# Design review: a minibinder against UPF0102 protein SAMN04515680_1976

The target was UPF0102 protein SAMN04515680_1976 from Actinomycetes.

Target sequence: MAEKDELGRRGEQVAAEWLHENGYTLIDRNWRCPSGELDLVLRHGTTLVFVEVKTRSSLTFGHPFEAITSRKAARLRRLAAAWCREREPGAVAVRIDAIAVTDAWSDRPVVEHLTGIA

Starting binder sequence: MEFKVVDVEFHEDDGDITVEVEYEVEGENYLMILFWKRSEENPDEFDLQLPGLDELSDDDLEVVKLVAEKFKDAKTLKEIIEVASQ

However plausible, the structures and binding effects described here were computed, not measured.

## 1. D16->I

Binder D16, on strand 2, only grazed target R85. Benchmarked against the starting design, the D16->I variant ranked higher for predicted binding. The isoleucine packed against R85, probably because a branched hydrocarbon suited the nonpolar stretch of the arginine side chain. This variant became the template, the base for further substitutions.

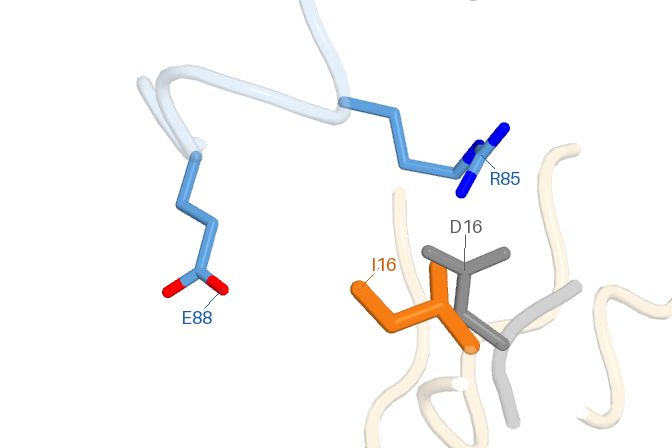
Binder D16->I beside target R85 and E88, with the old side chain gray, the new one orange and the target residues blue. The close-ups each come from a single predicted structure, whose polar contacts are dashed; the discussion ignores those that don't recur across predictions.

## 2. D14->L/I16->V/L56->F

Binder D14 formed a salt bridge with target R85, I16 lay against that arginine, and binder L56 touched target V92. With all three substituted, the binder was predicted to bind far less avidly. No reliable pose emerged. Removing a charge and shortening a side chain around R85 may have contributed, but the effects were not separated. The template was kept.

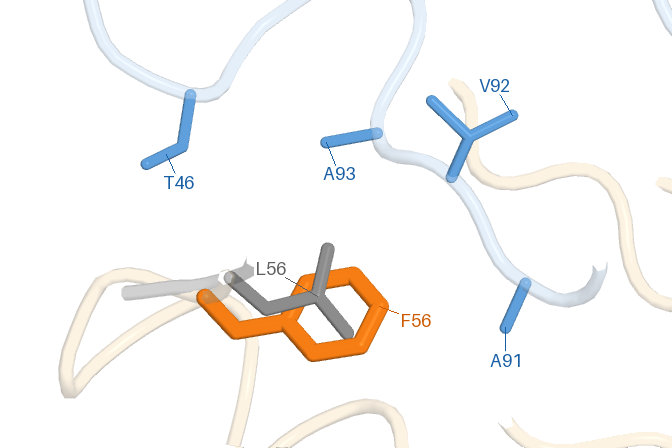
Binder L56->F near target T46, A91, V92 and A93.

## 3. F35->W/L56->I

Binder F35, on strand 3, rested against target C84, R85, P89 and G90, where a helix gave way to a loop, and binder L56 touched target V92. Binding was modelled for the paired substitutions, which hurt it badly. The variant could not be placed with confidence and was dropped. Tryptophan may have been too bulky for that corner, although L56->I could have shared responsibility.

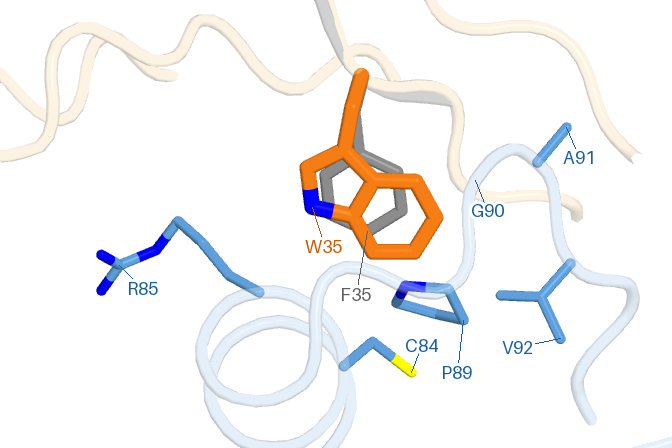
Binder F35->W, overlaid on the template's pose, near target C84, R85, P89 and G90.

## 4. I16->Q

Binder I16 leaned on target R85. The expected effect of I16->Q was that binding got neither stronger nor weaker. Glutamine kept the contact, binder T18 joined it, and binder E20 formed a salt bridge with target R77. Position 16 apparently needed to reach the arginine without having to be strictly hydrophobic. The template retained isoleucine.

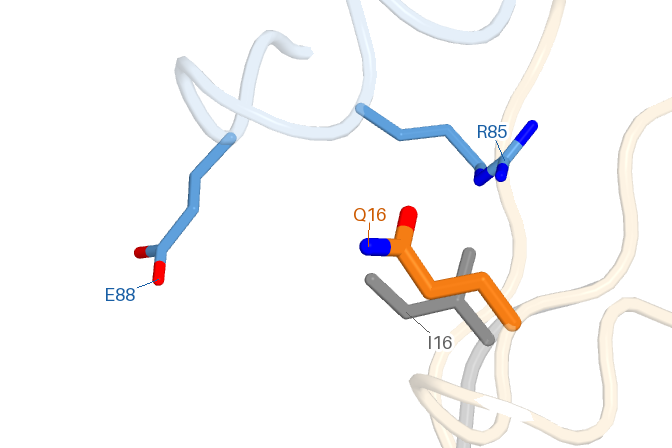
Binder I16->Q beside target R85 and E88.

## 5. L56->F

Binder L56, in a loop, touched target V92. Compared with the template, the L56->F variant ranked about equally for predicted binding. The ring met target A91 instead, and binder Q49 gained a backbone hydrogen bond to that alanine. The substitution was not adopted, but its tolerance suggested that variant 2 had suffered mainly from the changes at positions 14 and 16.

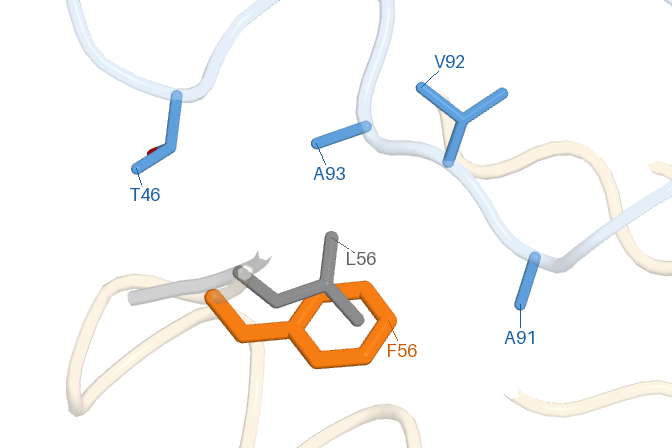
Binder L56->F with target T46, A91, V92 and A93.

## 6. F35->N/P51->A/D60->E

Binder F35 covered target C84, R85, P89 and G90, binder P51 touched target A91, and D60, on the binder's first helix, skimmed target T46 and A93. With these three substitutions, the binder was expected to hold the target far less avidly. N35 and A51 made only glancing contacts, while E60 hydrogen-bonded to T46 and lay against A93. Thinner packing at two positions together may have outweighed that gain. The template stood.

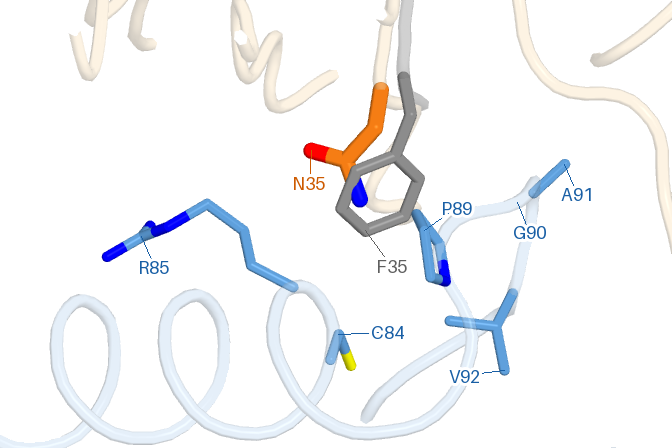
Binder F35->N near target C84, R85, P89 and G90.

## 7. H11->E/Y30->M/E55->T

Binder H11, on strand 1, touched and hydrogen-bonded to target R85. Binder Y30, on strand 3, had no consistent partner, and E55 brushed target T46. Binding was computed for the triple substitution, which helped it greatly.

M30 settled against target T47 and R95, E11 formed a salt bridge with R85, and T55 stayed peripheral. Binder E9 gained salt bridges to target R78 and R85, while D14 lost its bridge and P51 left target A91. Flexible methionine may have fitted the target's strands better, and the acids complemented its arginines, but no substitution was isolated. All three entered the template.

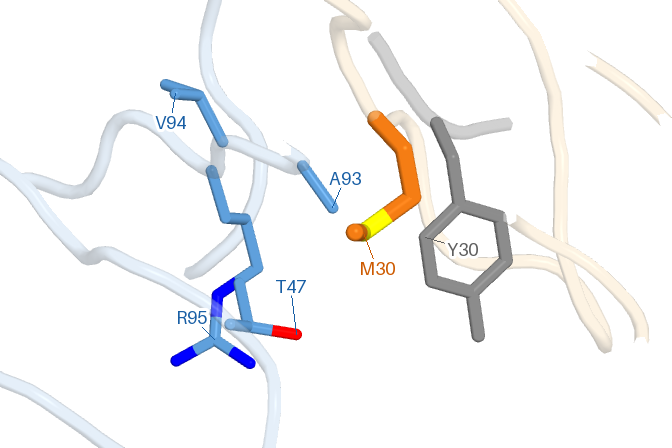
Binder Y30->M beside target T47, A93, V94 and R95.

## 8. Y23->A/L34->S/L53->R

Binder L34 lay against target A91, while binder Y23 and L53 just reached target A93 and A91, respectively. The predicted effect of replacing all three was that binding got much weaker. With no dependable pose, contacts could not explain the result. Losing three largely hydrophobic side chains might have undermined the binder's own fold. None was carried forward.

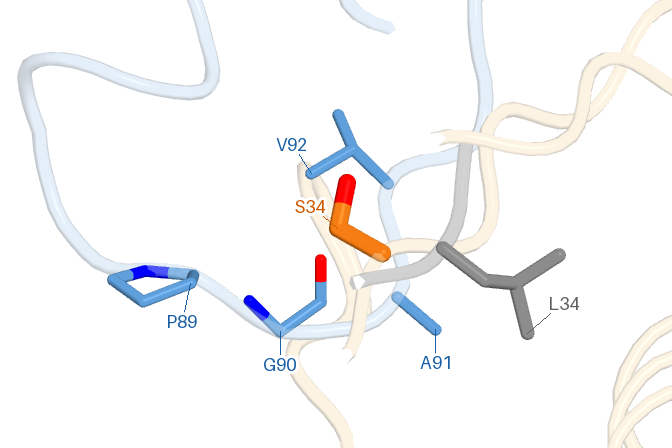
Binder L34->S, overlaid on the template's pose, near target P89, G90, A91 and V92.

## 9. E11->H/E20->I

Binder E11 paired with target R85, and binder E20, on strand 2, lay against target R77 and A81. Benchmarked against the template, this variant ranked higher for computed binding.

The restored H11 hydrogen-bonded to R85 and binder D14 regained its salt bridge, while binder E9 and T18 lost their polar links to that arginine. I20 kept the glutamate's partners, and its hydrocarbon plausibly better suited the A81 methyl group and the stem of R77. The credit could not be divided, and both substitutions joined the template.

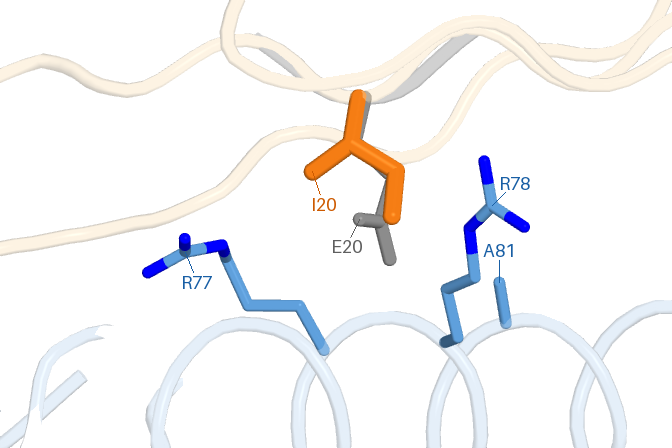
Binder E20->I beside target R77, R78 and A81.

## 10. F35->K/W36->F

Binder F35 touched target C84, R85 and P89, whereas W36 had no lasting contact. With both substituted, the binder was predicted to bind much as before. Neither new residue engaged the target steadily, and binder I16 and M32 lost contact with target R85 and A91, respectively. Gains elsewhere, including a salt bridge from binder E28 to target R95, may have compensated. The template was unchanged, though F35 appeared dispensable here.

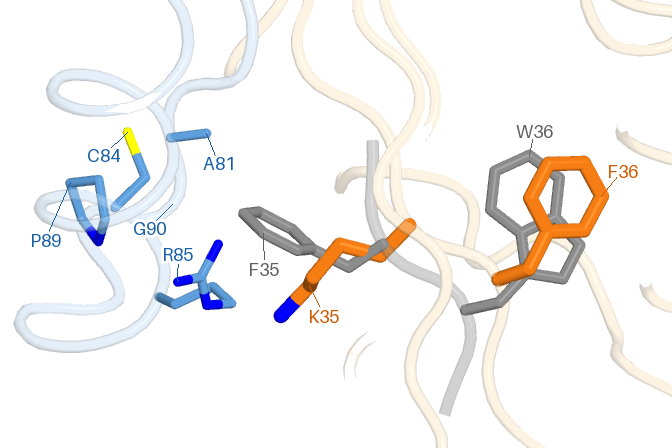
Binder F35->K/W36->F near target A81, C84, R85 and P89.

## 11. H11->Y

Binder H11 packed against and hydrogen-bonded to target R85. Binding was modelled for H11->Y, which neither helped nor hurt it appreciably. Tyrosine reproduced both interactions, suggesting that one polar ring could stand in for another. Histidine stayed in the template.

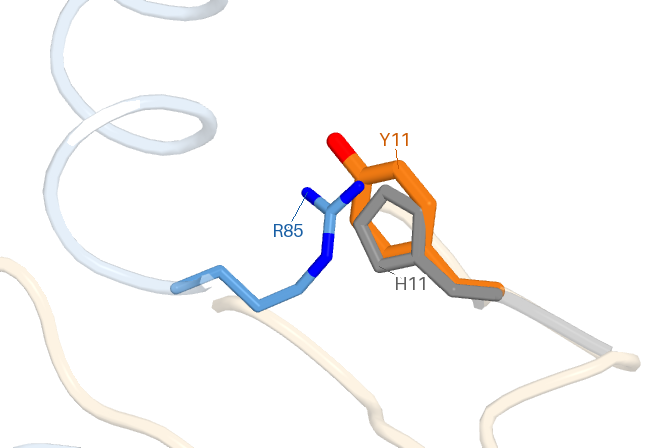
Binder H11->Y beside target R85.

## 12. H11->N/M30->K/P51->D

Binder H11 engaged target R85, M30 covered target T47 and R95, and P51 touched target G90. The expected effect of the three substitutions was little change in binding. N11 still touched R85 but without the hydrogen bond, K30 hydrogen-bonded to T47 but left R95, and D51 made only faint contact. New salt bridges from binder E28 and K37 to target R95 and E88, respectively, perhaps offset the losses. The variant was set aside.

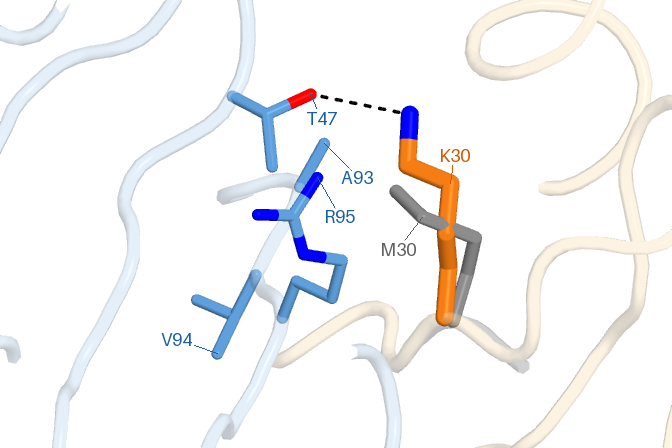
Binder M30->K near target T47, A93, V94 and R95.

## 13. I33->R/P51->V/L56->F

Binder I33, on strand 3, nestled against target A80, A81 and V94 and shared a backbone hydrogen bond with target V92. Binder P51 touched target G90, and L56 grazed target A91 and A93. Against the template, the variant ranked far lower for predicted binding. It gave no trustworthy pose and was dropped. A charged arginine in that nonpolar patch was the likeliest cause, although it was not tested alone.

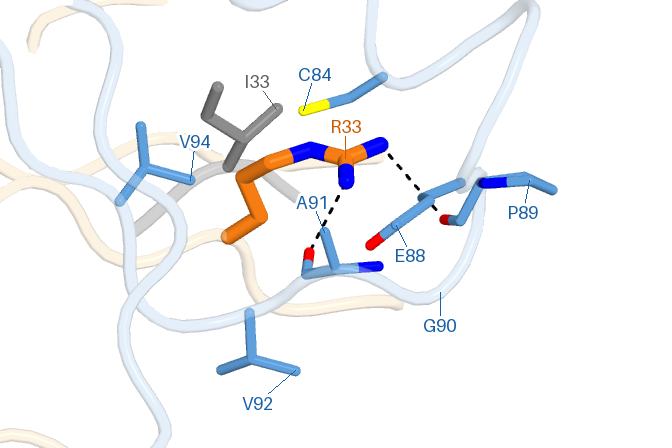
Binder I33->R near target C84, E88, V92 and V94.

## 14. I33->F/T55->E

Binder I33 occupied the patch formed by target A80, A81 and V94, while T55 brushed target T46. With I33->F/T55->E, the binder was expected to bind about as avidly as before. F33 preserved the packing and backbone bond and also reached target C84, while E55 remained marginal. The patch seemed to accept a larger hydrophobic group without rewarding it, and the template was retained.

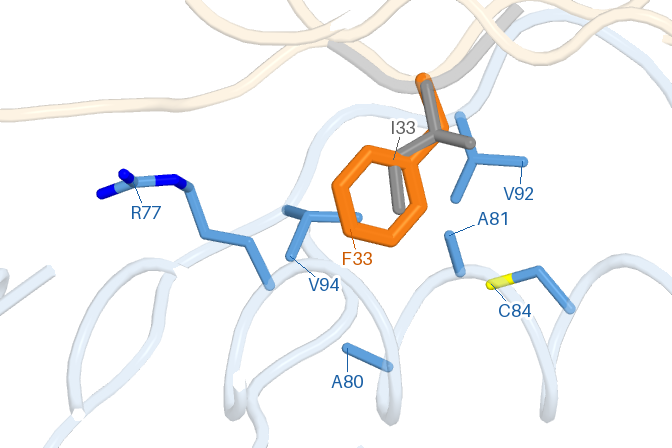
Binder I33->F among target A80, A81, C84, V92 and V94.

## 15. I20->W/L31->M

Binder I20 touched target R77 and A81. Binder L31 packed against target R77, V94 and I96 and paired with the V94 backbone. Binding was computed for the double substitution, which hurt it severely.

W20 kept the same partners, but M31 retained only the backbone bond, and binder D7 and E28 also lost contacts. Methionine may have filled the leucine's site poorly, or the bulky tryptophan may have displaced it. Neither was kept.

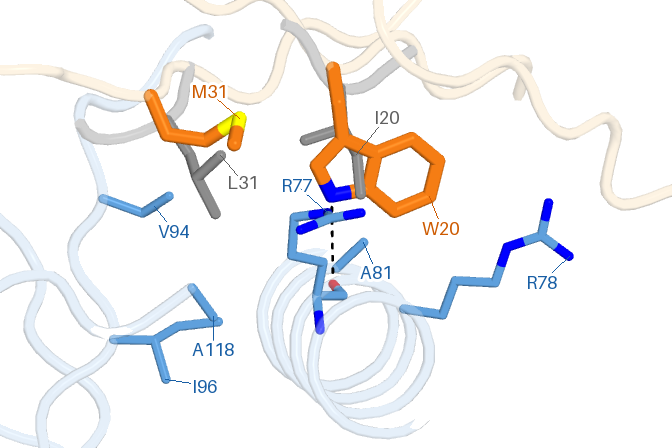
Binder I20->W/L31->M near target R77, A81, V94 and I96.

## 16. F35->M

Binder F35 rested on target C84, R85 and P89. The predicted effect of F35->M was that binding got neither stronger nor weaker. Methionine touched the same residues, implying that this packing did not require an aromatic ring. The template kept phenylalanine.

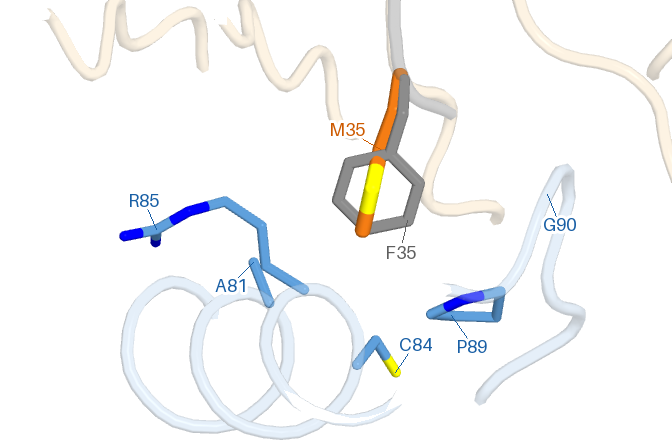
Binder F35->M beside target C84, R85 and P89.

## 17. I20->L/E28->H/L34->F

Binder I20 touched target R77 and A81, and L34 touched target A91. Binder E28 lay against target R95 and hydrogen-bonded to target T115 and the G116 backbone. Benchmarked against the template, the variant ranked far lower for modelled binding.

L20 and F34 kept their partners, but H28 held only the T115 bond. Binder N29 also lost its bond to G116, and packing shifted around binder M32 and I33. Strand 3 may have loosened at one end, though no single substitution could be blamed. The variant was not adopted.

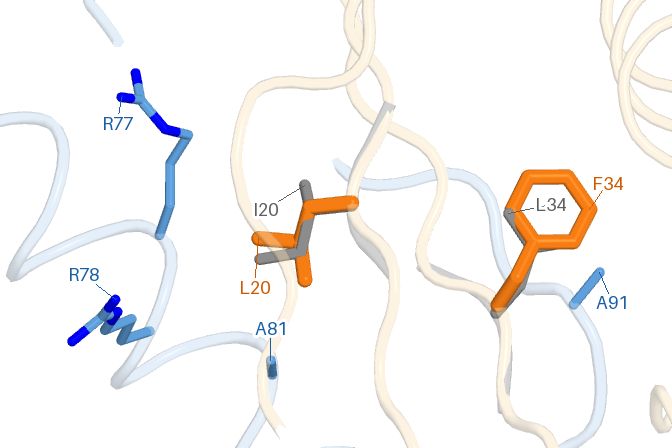
Binder I20->L/L34->F near target R77, R78, A81 and A91.

## The final design and what the target favored

Variant 9 was the best overall. It carried D16->I/E20->I/Y30->M/E55->T relative to the start, ranked far above it for predicted binding, and had a confidently modelled interface.

Final binder sequence: MEFKVVDVEFHEDDGIITVIVEYEVEGENMLMILFWKRSEENPDEFDLQLPGLDTLSDDDLEVVKLVAEKFKDAKTLKEIIEVASQ

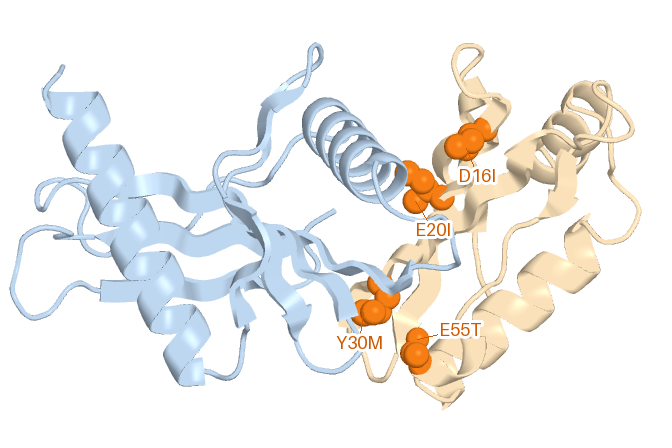
The final complex, with the target pale blue, the binder pale orange and side chains differing from the start as orange spheres.

The predictions favored a binder whose strand 3 paired with the target's strand, through backbone bonds from L31 and I33 to target V94 and V92. Leucine suited position 31, and isoleucine or phenylalanine suited 33. Beside them, binder I20 covered target R77 and A81, M30 reached target T47 and R95, and E28 and N29 hydrogen-bonded to the target's C-terminal end.

Along the target helix, the favored arrangement combined acids at binder positions 7, 9 and 14, facing target R78 and R85, with isoleucine or glutamine at 16. Binder position 11 accepted several polar side chains, and 35 accepted methionine or, alongside W36->F, lysine.

The predictions disfavored variants that put arginine at binder position 33, placed tryptophan at 20 or 35, removed the acid at 14 or 28, shrank 35 and 51 together, or stripped the hydrophobic side chains from 23, 34 and 53. Each of those warnings came from combined substitutions, so the individual causes remained inferences.